Q: How does a binder grip a site with no aromatic side chains, where glycine-rich loops and small polar groups surround a few leucines and methionines?

A: That is the problem posed by this DUF3060 domain-containing protein from Mycobacterium. Nonpolar surface is scarce, and polar partners must compete with water. All the structures and binding effects we discuss are computed, not measured.

Q: The target is: MNYGSMGTTTNLDCATGKSLNVAGSDNTLTVTGSCSTVNIGGTNNKITLDKVEKRITVLGMNNTITYKDGDPKVDNLGSDNTINKGS

The starting design, a 94-residue minibinder, is: MRVKLKLRLFKKNGEISAEIEFGESVPEKIRKILKSNVAVFLGSDVDIPESSSKAIKKFVKRFNKLASELFEKIVKGNLPSAEIDMDFDIDSLN

This is the structural model for those sequences.
């Protein structure tokens, strides 16, 4: 599942184990379901995820990622990103 | 090791495309890592290789910062294309 818009506020659904790739800028995303892997290459996105199972990789900058559940491997390879577990 | 490359981004019908020109001495492992990272910036569904090396992680962070800035320039600067030459000195993989 790929999302690369600009300046949007959108709900996405990983259902049971979809992977999510985020590009684009200034998006606010609420992601339901259980994601397998999540890759963020965009900028200034605010992303809230219900659950991530395997991996979160962040390559972009100024992104804020919050996941409520799961114990994924977190790999922050970008700049000025915030990745936290919790609501 | 020296890693030289040119990253070129260009707009085509509202979409961003990328070209990477690698220097001759750039190892295939590094080329694959950078191609995968660029694909994520384009919103493509790709597997990102895991990196365990501190030197490779530092290099990748530096590349991703420059790539992010270049994407921002083309997207928010309303440019038809933009490019950047990169020249990294990657220390020993120890």

Each step modifies the incumbent, the best design so far. Is Ser44→Leu/Glu69→Trp expected to increase affinity?

A: No, a large decrease is expected. The binder's loop residue Ser44 only grazes target Asn2 and Asn21, while Glu69, on helix 2, rests against target Met61. The variant has no reliable placement on the target; either larger side chain might disturb the fit.

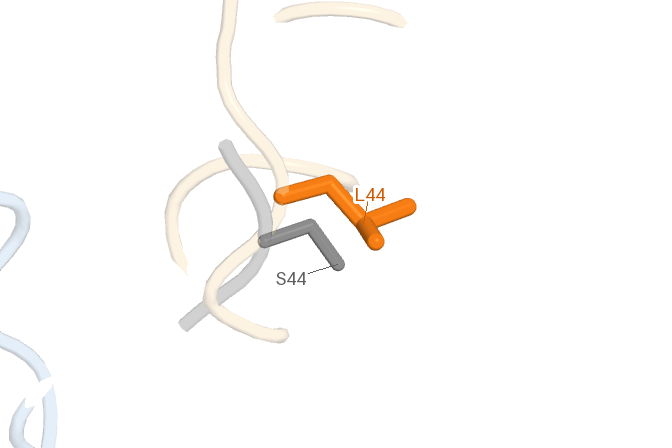
Ser44→Leu overlaid on the earlier pose, with the old side chain gray and the new orange; target residues, blue in these close-ups, are too distant to appear. Each close-up shows one of several predicted models, with close polar atoms joined by dashes; the text goes by what most predictions agree on, which may be fewer bonds.

Q: Is Glu21→Ile/Lys32→Glu/Ser68→Gly a stronger binder?

A: No, it is predicted to be much weaker, with no dependable pose. Only Ser68 has a steady target contact beforehand, with Met61. Glycine removes that side chain and may loosen helix 2.

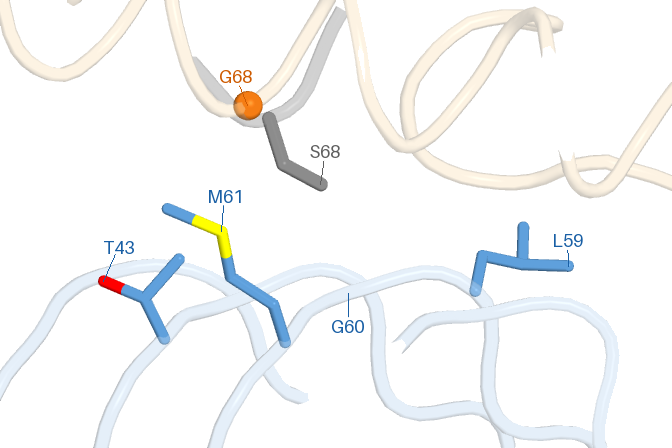
Ser68→Gly overlaid on the earlier pose, beside target Thr43, Leu59, Gly60 and Met61.

Q: Does Ile48→Val/Lys61→Tyr/Lys65→Glu gain or lose affinity?

A: It likely loses a great deal. In the incumbent, Ile48 lies against target Asn39 and Thr57 and makes a backbone hydrogen bond to target Arg55. Lys61 leans on target Leu77, and Lys65 brushes target Ser79. The variant's position is uncertain, so no single loss can be traced.

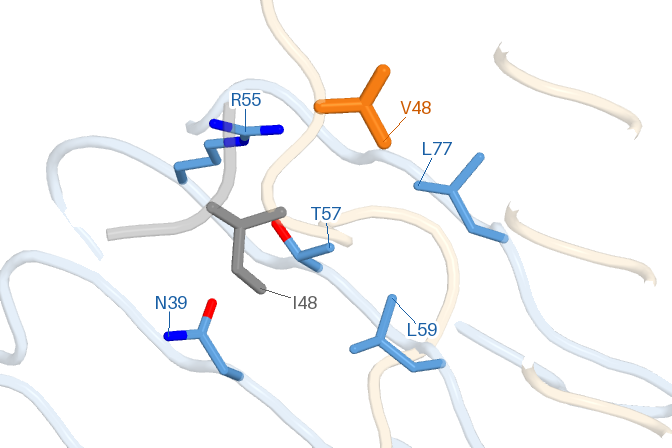
Ile48→Val overlaid on the earlier pose, near target Asn39, Arg55, Thr57, Leu59 and Leu77.

Q: If built, would Lys61→Ile/Glu69→Ile beat the incumbent?

A: It would probably fall far short, and no convincing complex emerges. The original side chains cover target Leu77 and Met61, respectively. Isoleucine is more hydrophobic, but its branched shape may suit this helix less well than their flexible stems.

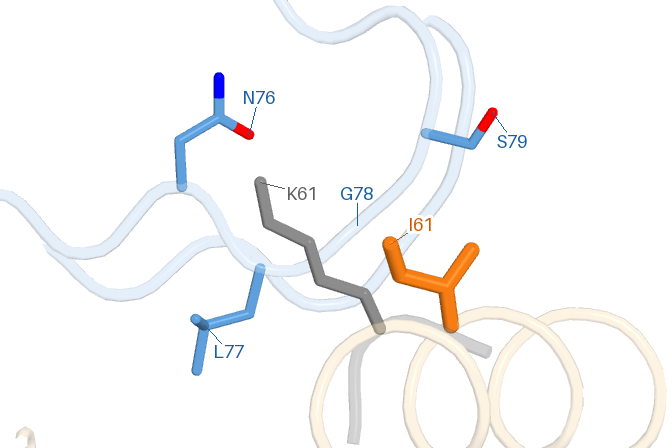
Lys61→Ile near target Asn76, Leu77, Gly78 and Ser79.

Q: Should Asp45→Asn/Glu72→Arg raise affinity?

A: No, a steep drop is expected, with no settled pose. Asp45 hydrogen-bonds to target Asn21, and Glu72 to target Ser25 and Thr43. Neutralizing one carboxylate and replacing the other with a positive group plausibly upsets those bonds.

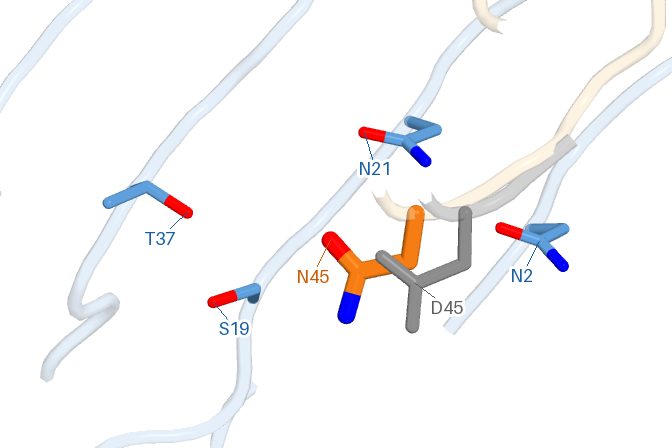
Asp45→Asn near target Asn2, Ser19, Asn21 and Thr37.

Q: Does Phe41→Tyr/Ser44→Phe bind more strongly?

A: No, far more weakly in the prediction, which cannot place it reliably. Phe41, on helix 1, covers target Gly41 and Leu59. There may be no room for an added hydroxyl, or for a ring replacing the lightly engaged Ser44.

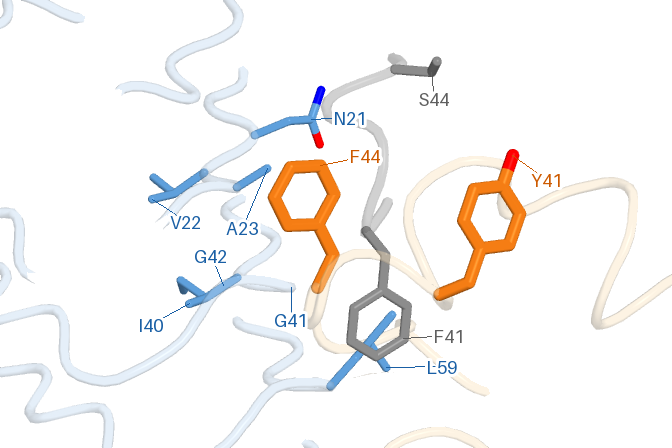
Phe41→Tyr/Ser44→Phe overlaid on the earlier pose, near target Asn21, Ala23, Gly41, Gly42 and Leu59.

Q: Is Lys12→Glu/Val75→Ile likely to gain or lose affinity?

A: Likely to gain, and it becomes the incumbent. Strand position 12 has no steady target contact in either form. Position 75, on helix 2, meets target Met6 before and after. Isoleucine's extra carbon may fit the methionine better, though the charge reversal could also contribute.

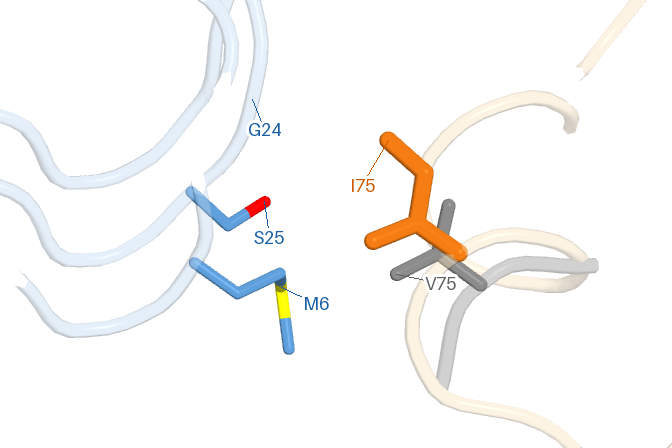
Val75→Ile beside target Met6, Gly24 and Ser25.

Q: Would Glu24→Lys/Val40→Gly/Ala82→Ile outdo this incumbent?

A: Probably not, by a wide margin. Glu24 and Ala82 lack steady target contacts, while Val40, on helix 1, touches target Asn39 and Leu59. The variant finds no trustworthy pose, which could reflect lost packing or changes within the binder.

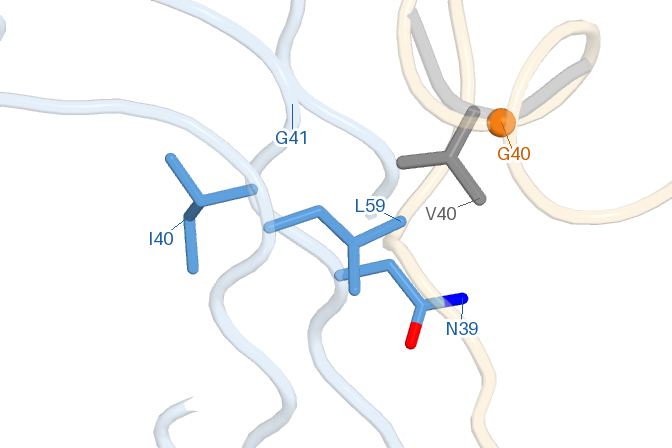
Val40→Gly overlaid on the earlier pose, near target Asn39, Ile40, Gly41 and Leu59.

Q: Is Lys32→Tyr/Phe59→Met expected to increase affinity?

A: Yes, an increase is expected, and both substitutions carry forward. Neither helical position steadily touches the target before or after, so the effect seems indirect. The binder's Phe41 leaves target Leu59 to meet Gly42 and Gly60, forming a backbone-to-backbone hydrogen bond with Gly42. Meanwhile, Ser44 loses a backbone bond to target Asn21, and Ile48 loses contact with target Asn39.

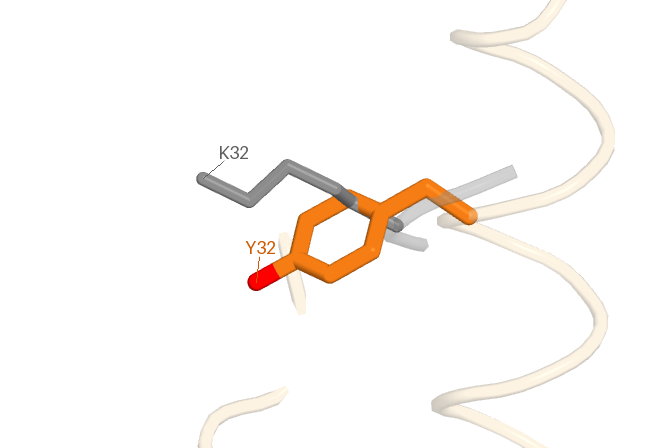
Lys32→Tyr, with no target residue near enough to draw.

Q: Is Asn13→Asp/Val40→Gly a stronger binder?

A: No, it is modelled as much weaker, without a clear pose. Loop residue Asn13 has no steady target contact, and glycine again removes the side chain touching target Asn39 and Leu59. Their effects cannot be separated.

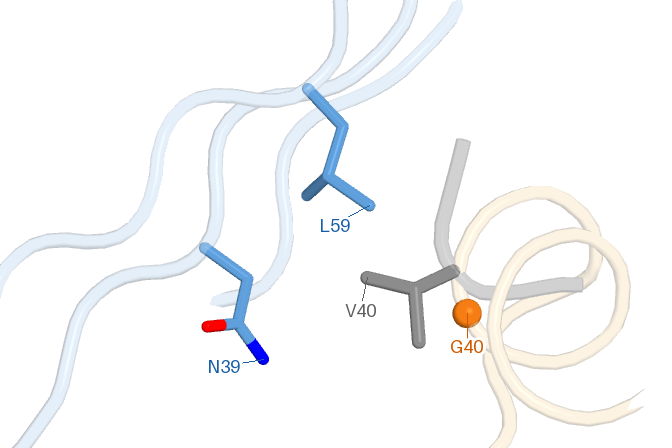
Val40→Gly overlaid on the earlier pose, beside target Asn39 and Leu59.

Q: How is affinity likely to move with Ser53→Asp/Ser68→Ala?

A: Sharply down, the prediction says. Loop position 53 has no steady target contact either way. Ser68 sits against target Met61, whereas alanine only skims Gly41, Thr43 and Met61 there. The hydroxyl may help the fit, but so small a change hardly explains so large a loss.

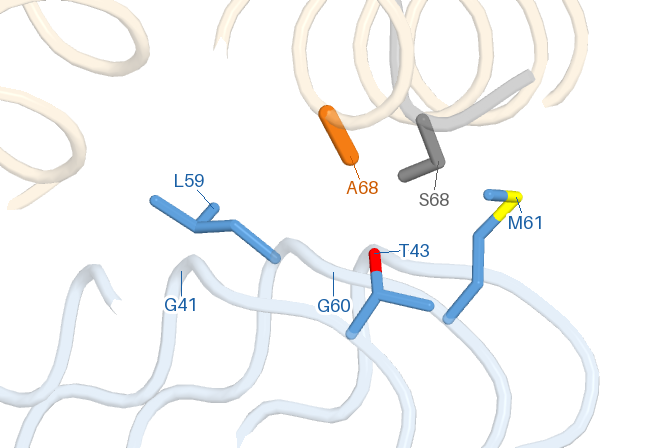
Ser68→Ala near target Gly41, Thr43, Leu59, Gly60 and Met61.

Q: Would Glu50→Asp/Ser68→Asp beat the incumbent?

A: Probably not; it falls far behind and has no credible pose. The loop's Glu50 forms salt bridges with target Arg55 and Lys73, close to the like-charged Asp75. A shorter acid may not reach those partners, and aspartate at 68 would put charge against target Met61.

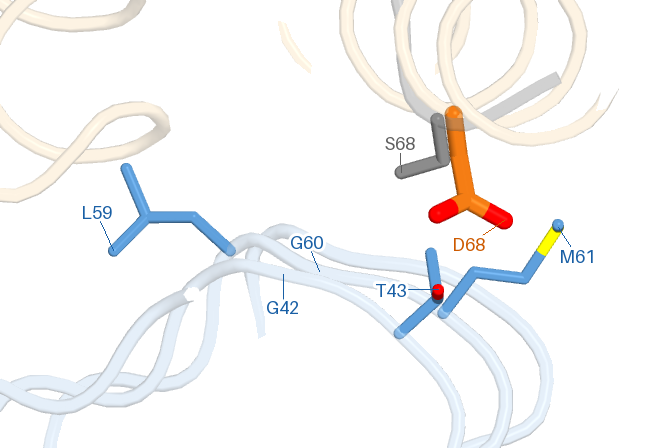
Ser68→Asp overlaid on the earlier pose, near target Gly42, Thr43, Leu59, Gly60 and Met61.

Q: Should Val40→Gly/Asp47→Glu/Ser51→Ile increase affinity?

A: Yes, a large increase is expected, making this the incumbent. Gly40 gives up valine's packing and only grazes the target. Loop positions 47 and 51 have no steady contacts before or after. Yet Phe41 regains target Leu59, and Val46 and Ile48 gain backbone hydrogen bonds to target Asn39 and Arg55, respectively. Asn37 loses its packing with target Leu59, and Glu50 leaves both target Arg55 and the repulsive Asp75.

The loop may now sit better along the target's strands. Since Val40→Gly also appears in two losing variants, the credit belongs to the combination.

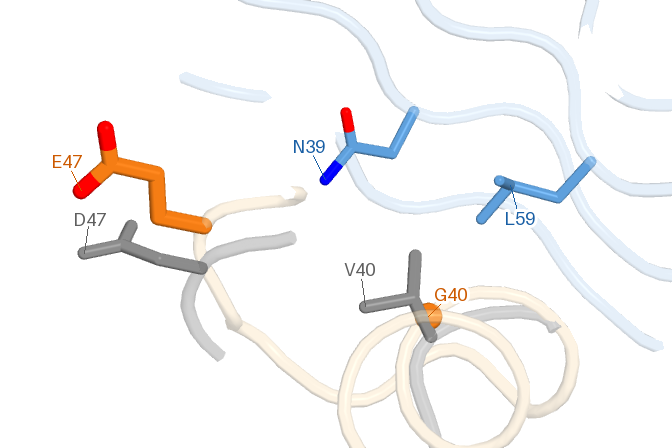
Val40→Gly/Asp47→Glu, with target Asn39 and Leu59.

Q: Is Asn37→Val/Phe41→Ile stronger?

A: No, it is predicted to be far weaker. Val37 packs against target Leu59, which asparagine only brushes. Ile41 keeps the backbone bond to target Gly42 but loses the ring's packing over Gly41, Gly42, Leu59 and Gly60. The binder's Asp45, Val46 and Ile48 also lose their hydrogen bonds. New contacts, including a salt bridge from Asp45 to target Arg55, apparently do not compensate.

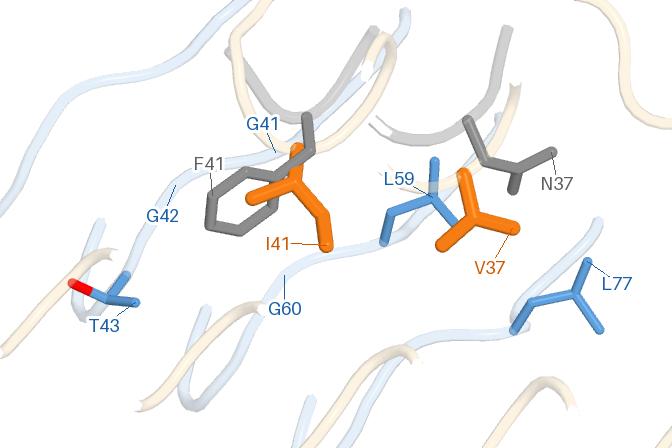
Asn37→Val/Phe41→Ile near target Gly41, Gly42, Thr43, Leu59, Gly60 and Leu77.

Q: Will Phe41→Asp/Lys61→Tyr gain or lose affinity?

A: It likely loses heavily, and its placement is unresolved. Aspartate replaces the ring over the target's glycines and Leu59 with a charge that is costly to bury. Tyrosine also replaces the lysine lying against target Leu77, so the blame may be shared.

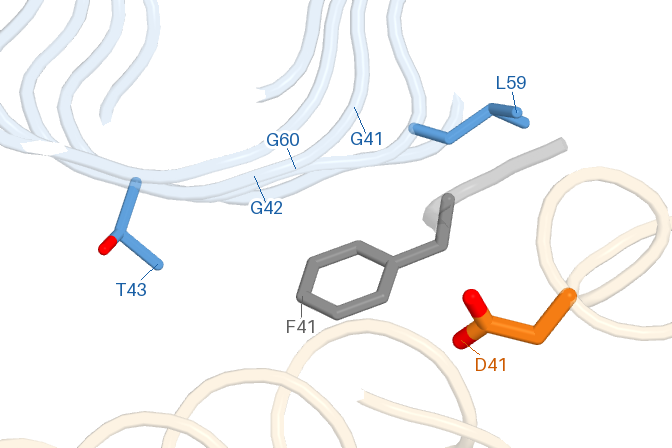
Phe41→Asp overlaid on the earlier pose, near target Gly41, Gly42, Thr43, Leu59 and Gly60.

Q: If built, would Leu42→Ala/Lys65→Arg/Glu72→Leu come out ahead?

A: Probably not; it would fall short. Position 42 just brushes target Ala23 either way. Arg65 keeps lysine's contact with target Ser79 and adds a salt bridge to Asp80. Leu72 still touches target Thr43 but cannot make glutamate's hydrogen bond. Phe41 also loses target Gly42 and Gly60. These losses seem to outweigh the gains, which include a salt bridge from Lys76 to target Asp26.

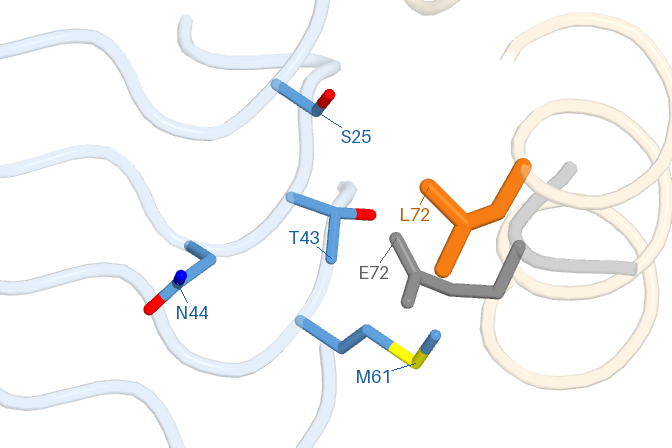
Glu72→Leu near target Ser25, Thr43, Asn44 and Met61.

Q: Is Ser68→Gln/Ile75→Val expected to increase affinity?

A: No, a large decrease is expected. Gln68 keeps serine's contact with target Met61 and adds packing and hydrogen bonds to target Thr43 and the Gly42 backbone. Val75, like isoleucine, touches target Met6. However, Phe41 loses its packing on target Gly41 and Gly42 and its backbone bond. Glutamine may compete for that loop, though the return to valine could also cost something.

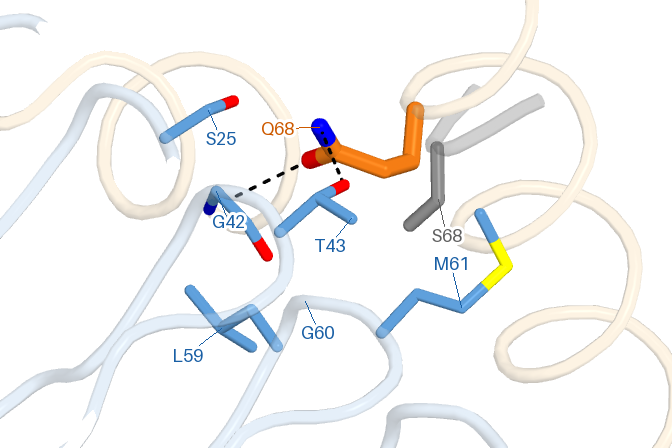
Ser68→Gln near target Ser25, Gly42, Thr43, Leu59, Gly60 and Met61.

Q: Which design is best overall?

A: The one carrying Lys12→Glu/Lys32→Tyr/Val40→Gly/Asp47→Glu/Ser51→Ile/Phe59→Met/Val75→Ile. It is predicted to bind far better than the start, with a confidently modelled interface.

Its sequence is: MRVKLKLRLFKENGEISAEIEFGESVPEKIRYILKSNVAGFLGSDVEIPEISSKAIKKMVKRFNKLASELFEKIIKGNLPSAEIDMDFDIDSLN

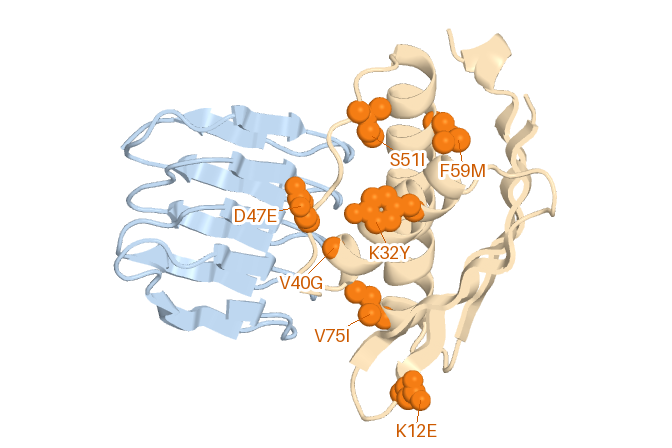
The final complex, with the target pale blue, the binder pale orange and the side chains that differ from the start as orange spheres.

Q: What does this target want from a binder?

A: The predictions favor a flat, nonpolar ring at binder position 41, spread over the target's glycines and Leu59 and anchored by a backbone bond to Gly42. In the following binder loop, they favor backbone bonds from Val46 and Ile48, with acids at 45 and 50 facing target Asn21 and Lys73.

Along helix 2, they favor flexible lysines at 57 and 61 over target Leu77, with Lys57 also pairing with target Asp75 and Asn64 bonding to Leu77's backbone. Small, polar Ser68 and long Glu69 meet target Met61, Glu72 hydrogen-bonds to target Thr43, and hydrophobic Phe71 and Ile75 cover target Met6.

They disfavor combinations that replace Phe41, Lys61, Ser68, Glu69 or Glu72, put bulk at 44, or add contacts while dislodging Phe41. Positions away from the interface also appear to matter, but every substitution comes with others, so these preferences remain inferences.